Mutating an antibody Fv against a Methanocella CRM domain protein

The target is a CRM domain-containing protein from Methanocella, and the sequence here may be just one domain of it. The site spans helices, strands and nearby loops, with glutamates and lysines interspersed among hydrophobic side chains. The binder is an antibody Fv with a heavy and a light chain.

Target sequence: METKRILELRGQAAKIEASTHVGKNGVTPSLIDELKRQLKDNKLIKVKLLKSAVEAMPREELAKELAEKTRSELIEVKGNTVVLFKR

Starting Fv: VH: QVQLVQSGAEVKKPGASVKVSCKASGYTFTKAAMHWVRQAPGQGLEWMGRIYARSGYTKYAPRLQDRVTMTRDTSTSTVYMELSSLRSEDTAVYYCARQIYPKNPTEPEYFYWGQGTTVTVSS VL: DVVMTQSPLSLPVTLGQPASISCKSSQSLFLVAIGNFLNWFQQRPGQSPRRLIYKASIRDSGVPDRFSGSGSGTDFTLKISRVEAEDVGVYYCMQDFQPGWTFGQGTRLEIK

Modelled complex:
Amino acid sequence: METKRILELRGQAAKIEASTHVGKNGVTPSLIDELKRQLKDNKLIKVKLLKSAVEAMPREELAKELAEKTRSELIEVKGNTVVLFKR
Amino acid sequence: QVQLVQSGAEVKKPGASVKVSCKASGYTFTKAAMHWVRQAPGQGLEWMGRIYARSGYTKYAPRLQDRVTMTRDTSTSTVYMELSSLRSEDTAVYYCARQIYPKNPTEPEYFYWGQGTTVTVSS
Amino acid sequence: DVVMTQSPLSLPVTLGQPASISCKSSQSLFLVAIGNFLNWFQQRPGQSPRRLIYKASIRDSGVPDRFSGSGSGTDFTLKISRVEAEDVGVYYCMQDFQPGWTFGQGTRLEIK
Repeated sequence: METKRILELRGQAAKIEASTHVGKNGVTPSLIDELKRQLKDNKLIKVKLLKSAVEAMPREELAKELAEKTRSELIEVKGNTVVLFKR
Repeated sequence: QVQLVQSGAEVKKPGASVKVSCKASGYTFTKAAMHWVRQAPGQGLEWMGRIYARSGYTKYAPRLQDRVTMTRDTSTSTVYMELSSLRSEDTAVYYCARQIYPKNPTEPEYFYWGQGTTVTVSS
Repeated sequence: DVVMTQSPLSLPVTLGQPASISCKSSQSLFLVAIGNFLNWFQQRPGQSPRRLIYKASIRDSGVPDRFSGSGSGTDFTLKISRVEAEDVGVYYCMQDFQPGWTFGQGTRLEIK
């Protein structure tokens, strides 16, 4: 993905609110199914990692697993939010 | 200051099981996964699986998933790897390994290996 | 599965000369938000492995600056600017992009 396109998506992501939260149970099958549906509908989504999730598994590992299991691009990890994109 | 100390060498017969321990010290046990990697004599490194210490969630290599079990004991900061139905090709040095991420992403990451446990499977 | 391919597998080097080891992955290891999920390990004879480089180019703590990593995506290189006698051993690349790690075959570095 081109640098210009990534910066555009991050700019768009700054204007959206987190649609889904990851809690103490981490990355569950039902969470992944919901995120896939949202990505199909909206292409660009923001996911909030709750404190309990980050305490159970590193933020980087959570972000990687979310991107991998939804088969989406990991656009940004900022604070405790993750931005995913699927064309 | 982080140390991973493994249990001692084992000699086993084919068909037996082996359980290797790995005790972590010097870092909060529950904040990182523990991985297991083995190395047969003269061979490369083979990932066996990992366990998240806090949740107990596991993932195993597909080649081994029917024979490997990983557990943990948070009270002793210890992870266990058990391999059943041993064969001669399971003769290897078994390592635990841990990747540690900092809370602040500007700080360095760390990676630690245990000293290794030699498991010999012979008839 | 992500396959990691190293070259060369055997690397005889004269003391004080540079050495270079290539690692190629079967798929991209790069995530824009995080970087490259590529690690380099050194295993000296009779010892546990030791991580040298993570995220393709960041030296681990205590690793001499004669070791450097470069590359992105699928093509990665480990360089030793001046090989010393203590550098003898086997070098492995490893991906931690997938939940299951995979290692390259190893490159045996020897002093000729």

All structures and outcomes here are computed, and none has been checked by experiment. Numbering is sequential along each chain and follows no antibody scheme. Binder residues are labelled heavy or light, and residues without a chain label belong to the target.

At the start, heavy Y101 in CDR-H3 lies against P58, E60 and E61, while CDR-H2 meets E55 and M57. CDR-L1 covers I6, E60, K64, L74 and E76, and the backbone of light D96 in CDR-L3 hydrogen bonds to K64. Each design is made from the running best, initially this Fv, and compared with it.

1. Heavy Y101R: predicted binding deteriorates versus the running best. The tyrosine rests on P58, E60 and E61 and hydrogen bonds to E61. Arginine might seem a natural partner for those glutamates, but the mutant has no reliable pose. The likely lesson is that a complementary charge cannot replace the fit of a ring bearing a hydroxyl.

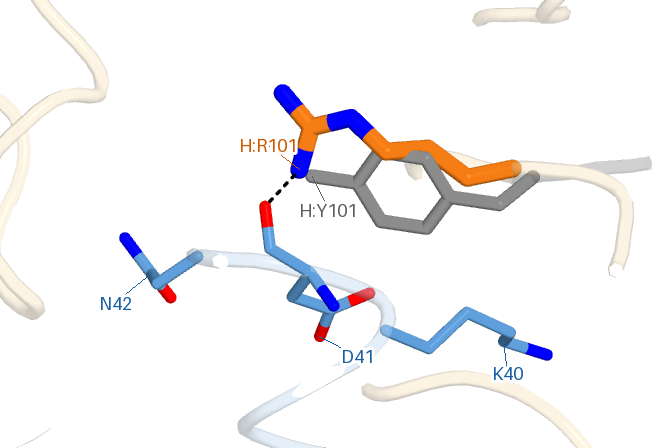
Heavy Y101R near target K40, D41 and N42, with the old binder laid onto the new pose, the old side chain gray, the new one orange and target residues blue. Dashes in these pictures mark polar contacts in a single prediction; the text goes by what most predictions agree on, which may be fewer bonds.

2. After heavy Y101F/light L31Q, predicted affinity for the target is reduced. Phenylalanine keeps the CDR-H3 ring but lacks the hydroxyl to bond with E61. In CDR-L1, glutamine puts a polar amide where leucine lies against K64 and L74. Either loss could matter, but the modelled complex is uncertain and neither mutation is tested alone.

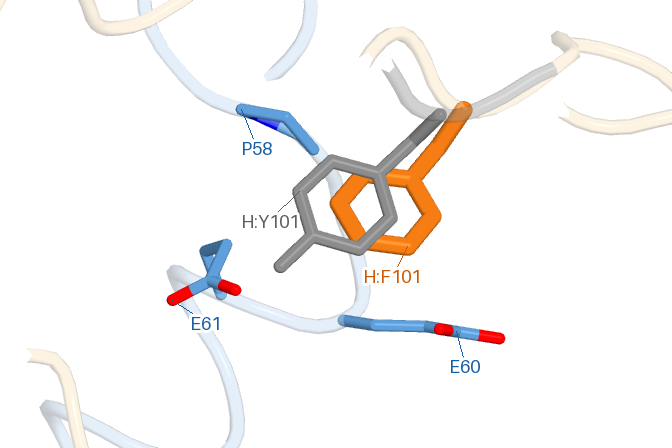
Heavy Y101F with target P58, E60 and E61.

3. With heavy Y52F, the computed affinity of the binder falls. This CDR-H2 tyrosine leans on M57, a contact that phenylalanine ought to be able to keep, yet the mutant cannot be placed with confidence. The hydroxyl seems to matter, although the starting contacts do not show why.

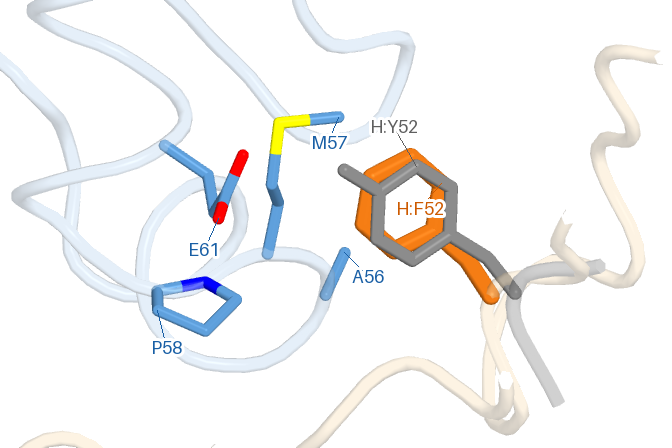
Heavy Y52F with target A56, M57, P58 and E61.

4. Judged against the running best, heavy P105D gives weaker predicted binding. This CDR-H3 proline only grazes R59, and no dependable pose emerges in which the aspartate could pair with that arginine. So light a contact does not explain the loss. Proline restricts the backbone, so its job may be to hold the loop in shape.

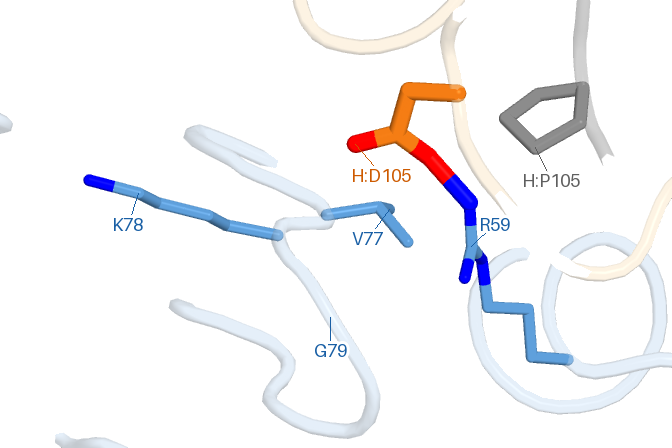
Heavy P105D with target R59, V77, K78 and G79.

5. The heavy Y52M form is predicted to perform worse against the target than the running best. Methionine offers M57 a flexible hydrophobic partner in place of the ring, and the binding geometry becomes uncertain. Taken with design 3, this suggests that neither hydrophobicity nor an aromatic ring is enough to stand in for tyrosine here.

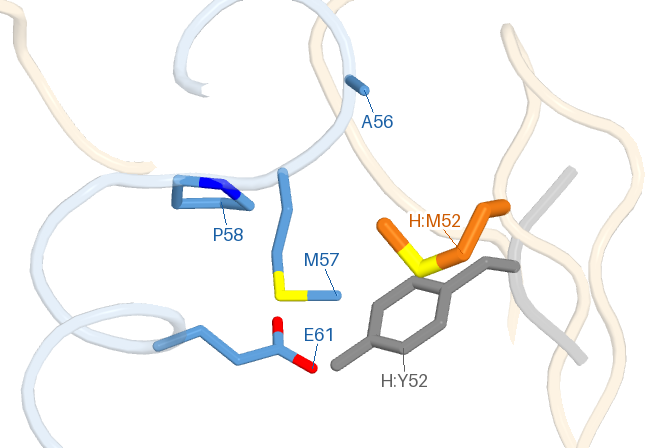
Heavy Y52M with target A56, M57, P58 and E61.

6. Heavy Y57E: modelled binding weakens relative to the running best. This CDR-H2 tyrosine only brushes N25, and the glutamate variant has no trustworthy pose, so the contacts say little. Losing a broad ring, or adding negative charge near a site rich in glutamates, may be the cost. The starting Fv remains the running best.

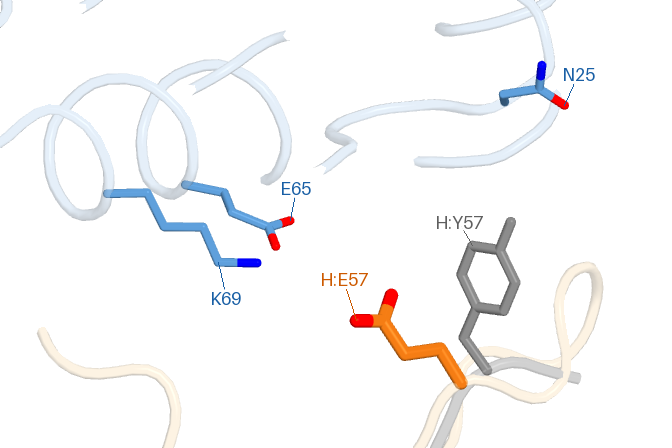
Heavy Y57E with target N25, E65 and K69.

7. Predicted affinity after light V32I is greatly improved. Valine at this CDR-L1 position contacts only I6, whereas isoleucine, one carbon larger, also reaches M1 and E73. Elsewhere, heavy Y52 gains a hydrogen bond to E61, and the backbone of light F97 gains one to K64. Heavy R54 trades its hydrogen bond to the backbone of E55 for a salt bridge with that residue. The larger side chain plausibly fills spare room and helps seat the whole Fv. Light V32I is carried forward.

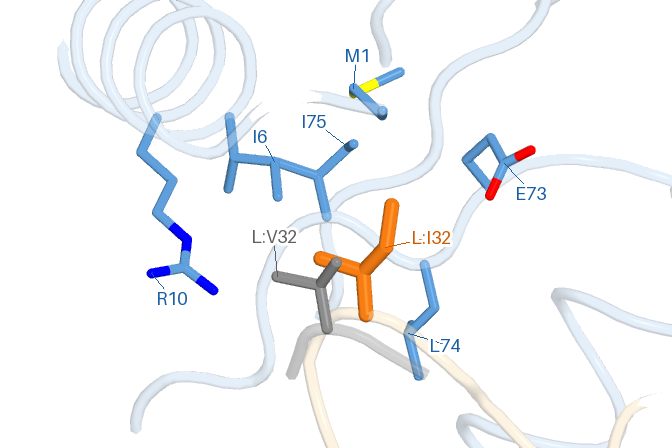
Light V32I with target M1, I6, R10, E73, L74 and I75.

8. With light F97L, the expected affinity for the target rises. The CDR-L3 phenylalanine lies against E68 and hydrogen bonds to K64 through its backbone. Leucine gives up both contacts and packs directly against K64, whose long hydrocarbon stem may suit a smaller aliphatic neighbour. Across the interface, heavy K31 picks up contact with P58 and a hydrogen bond to the backbone of V54, so the gain may not be wholly local. Light F97L joins light V32I in the running best.

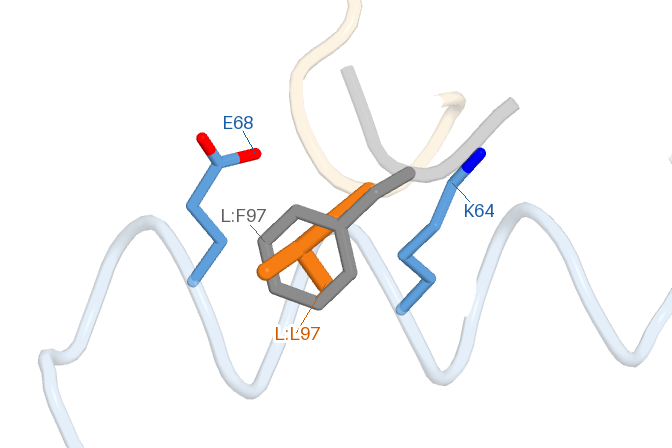
Light F97L with target K64 and E68.

9. Compared with the running best, heavy Y52N/Y101T confers sharply diminished binding in the prediction. Heavy Y52 now covers M57 and P58, while heavy Y101 still lies on P58, E60 and E61 and bonds to E61. Asparagine and threonine can form hydrogen bonds but are much shorter, and no convincing complex results. Stripping both rings from around P58 probably removes too much packing, though the share of each is unknown.

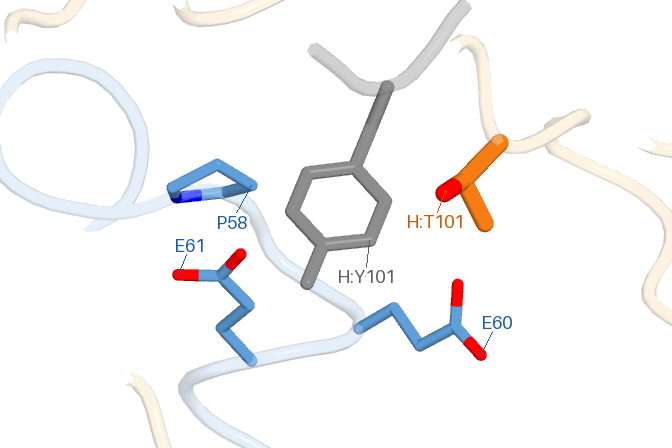
Heavy Y101T with target P58, E60 and E61.

10. Against the target, the light A33R form is predicted to perform far worse than the running best. This CDR-L1 alanine tucks against L74 and E76, and its backbone now hydrogen bonds to the backbone of L74. Main chains that close leave little room for a long side chain. The mutant's placement is unreliable, but crowding plausibly outweighs any attraction between arginine and E76.

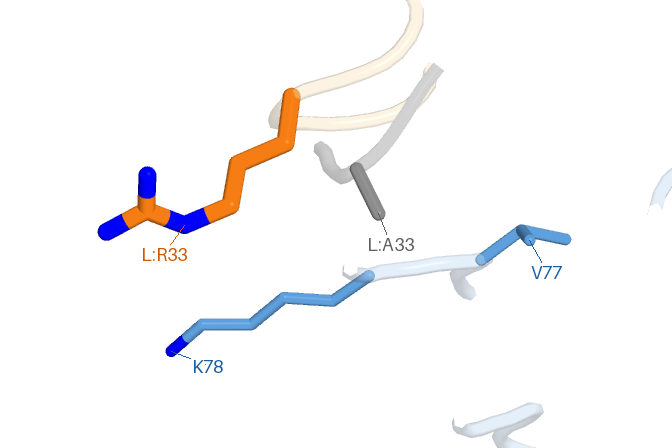
Light A33R with target V77 and K78, the old binder laid onto the new pose.

11. Light L97D: computed binding deteriorates steeply versus the running best. The leucine rests against K64, and although aspartate could in principle pair with a lysine, the mutant finds no well-defined pose. Both leucine and phenylalanine fare better here, which suggests that this position needs nonpolar bulk more than an opposite charge.

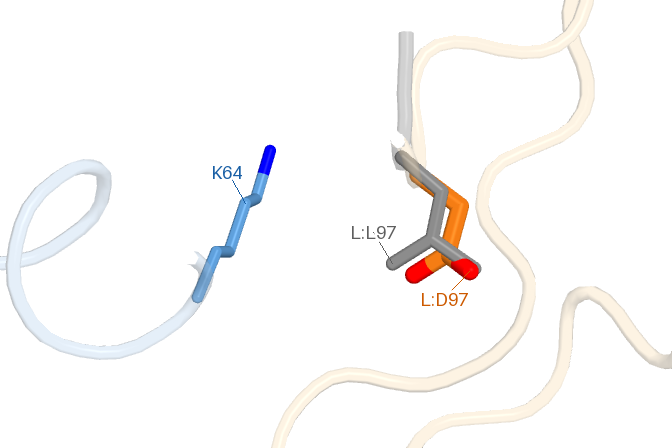
Light L97D with target K64.

12. After heavy Y57Q/Y101R, modelled affinity is much reduced. In the running best, heavy Y57 hydrogen bonds to the backbones of K24 and N25, and heavy Y101 keeps its hold on P58, E60 and E61. The new side chains cannot be located reliably. The arginine is already unfavorable alone in design 1, so the effect of the shorter glutamine cannot be separated out.

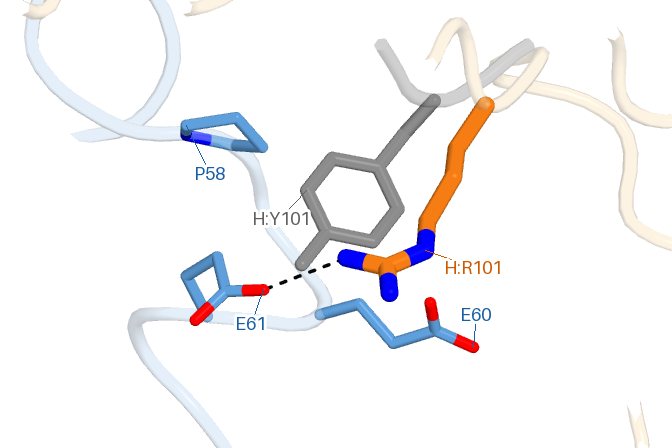
Heavy Y101R with target P58, E60 and E61.

13. With light I34L/F37N, the predicted affinity of the binder rises. Both positions are in CDR-L1. Light I34 contacts E60 and L74, and leucine, which branches farther from the backbone, keeps those and adds K64 and V77. Light F37 simply leans on K64, whereas asparagine hydrogen bonds to it. Light D96 also gains a salt bridge with K64, light I32 reaches I75, and heavy E109 no longer sits close to the like charge of E60. Heavy K31, meanwhile, loses its contacts with V54 and P58. A reasonable reading is that K64 now has nonpolar partners for its stem and polar ones for its tip, but neither mutation can be credited alone. Both are carried forward.

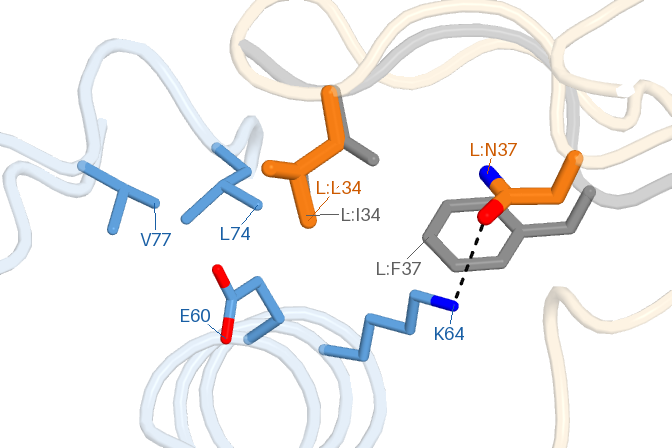
Light I34L/F37N with target E60, K64, L74 and V77.

14. Judged against the running best, heavy Y57D/light A33I gives far weaker predicted binding. Heavy Y57 here bonds to the backbone of K24 and lies against M57, a span that a short aspartate is unlikely to cover. Isoleucine adds branched bulk where light A33 fits against L74 and E76 and makes its backbone bond. Both ideas agree with designs 6 and 10, but with paired mutations and an uncertain pose, the loss cannot be assigned to either.

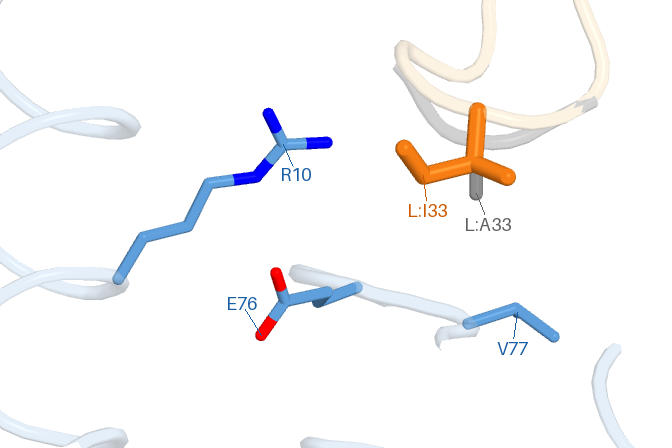
Light A33I with target R10, E76 and V77, the old binder laid onto the new pose.

15. The heavy R54M form is predicted to perform on a par with the running best. By this stage the CDR-H2 arginine makes only glancing contact with E55, and methionine does the same, so the charge appears dispensable. Heavy K31 regains its hydrogen bond to the backbone of V54 without a clear benefit. The mutation is not kept.

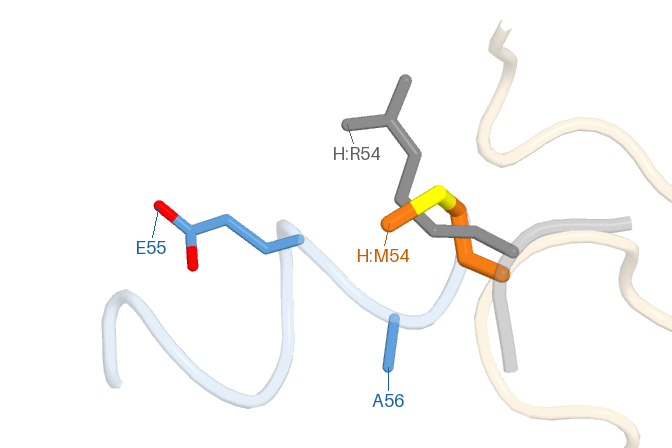
Heavy R54M with target E55 and A56.

The overall best is design 13, which carries light V32I/I34L/F37N/F97L and an unchanged heavy chain. It is predicted to bind far better than the starting Fv, and its interface is modelled with confidence.

Final Fv: VH: QVQLVQSGAEVKKPGASVKVSCKASGYTFTKAAMHWVRQAPGQGLEWMGRIYARSGYTKYAPRLQDRVTMTRDTSTSTVYMELSSLRSEDTAVYYCARQIYPKNPTEPEYFYWGQGTTVTVSS VL: DVVMTQSPLSLPVTLGQPASISCKSSQSLFLIALGNNLNWFQQRPGQSPRRLIYKASIRDSGVPDRFSGSGSGTDFTLKISRVEAEDVGVYYCMQDLQPGWTFGQGTRLEIK

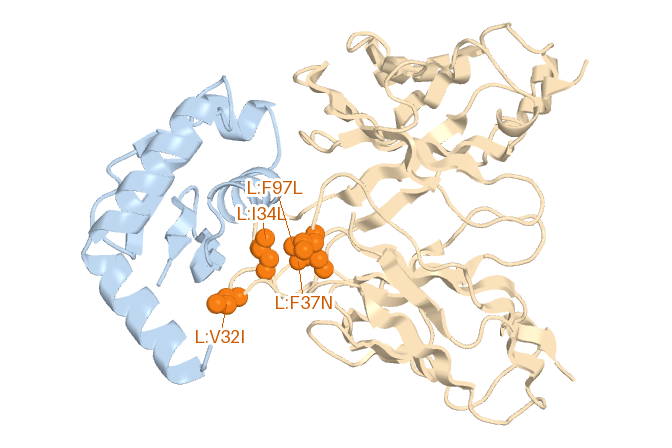
The whole final complex, with the target pale blue, the binder pale orange and the side chains that differ from the start as orange spheres.

On the light chain, the predictions favor closely fitted aliphatic side chains: light I32 against M1, I6, E73 and I75, and light L34 against E60, K64, L74 and V77. Between them they favor the small light A33, whose backbone bonds to L74. K64 is a focal point, with packing from light L31 and L34, a hydrogen bond from light N37 and a salt bridge from light D96, though light L34 and N37 are supported only as a pair. Leucine is the preferred residue of those tried at light 97, even though it is not among the main contacts of the final complex.

On the heavy chain, the predictions favor keeping tyrosines: heavy Y52 on M57 and P58, heavy Y57 between K24 and M57, and heavy Y101 on P58, E60 and E61. Heavy S55 against A56 and the backbone bond from heavy K103 to R59 complete that side. Heavy P105 is worth keeping despite its minimal contact, while heavy 54 tolerates methionine. The changes to avoid are replacing those tyrosines, enlarging light A33, and swapping a well-packed side chain for a charged one merely because an opposite charge lies nearby.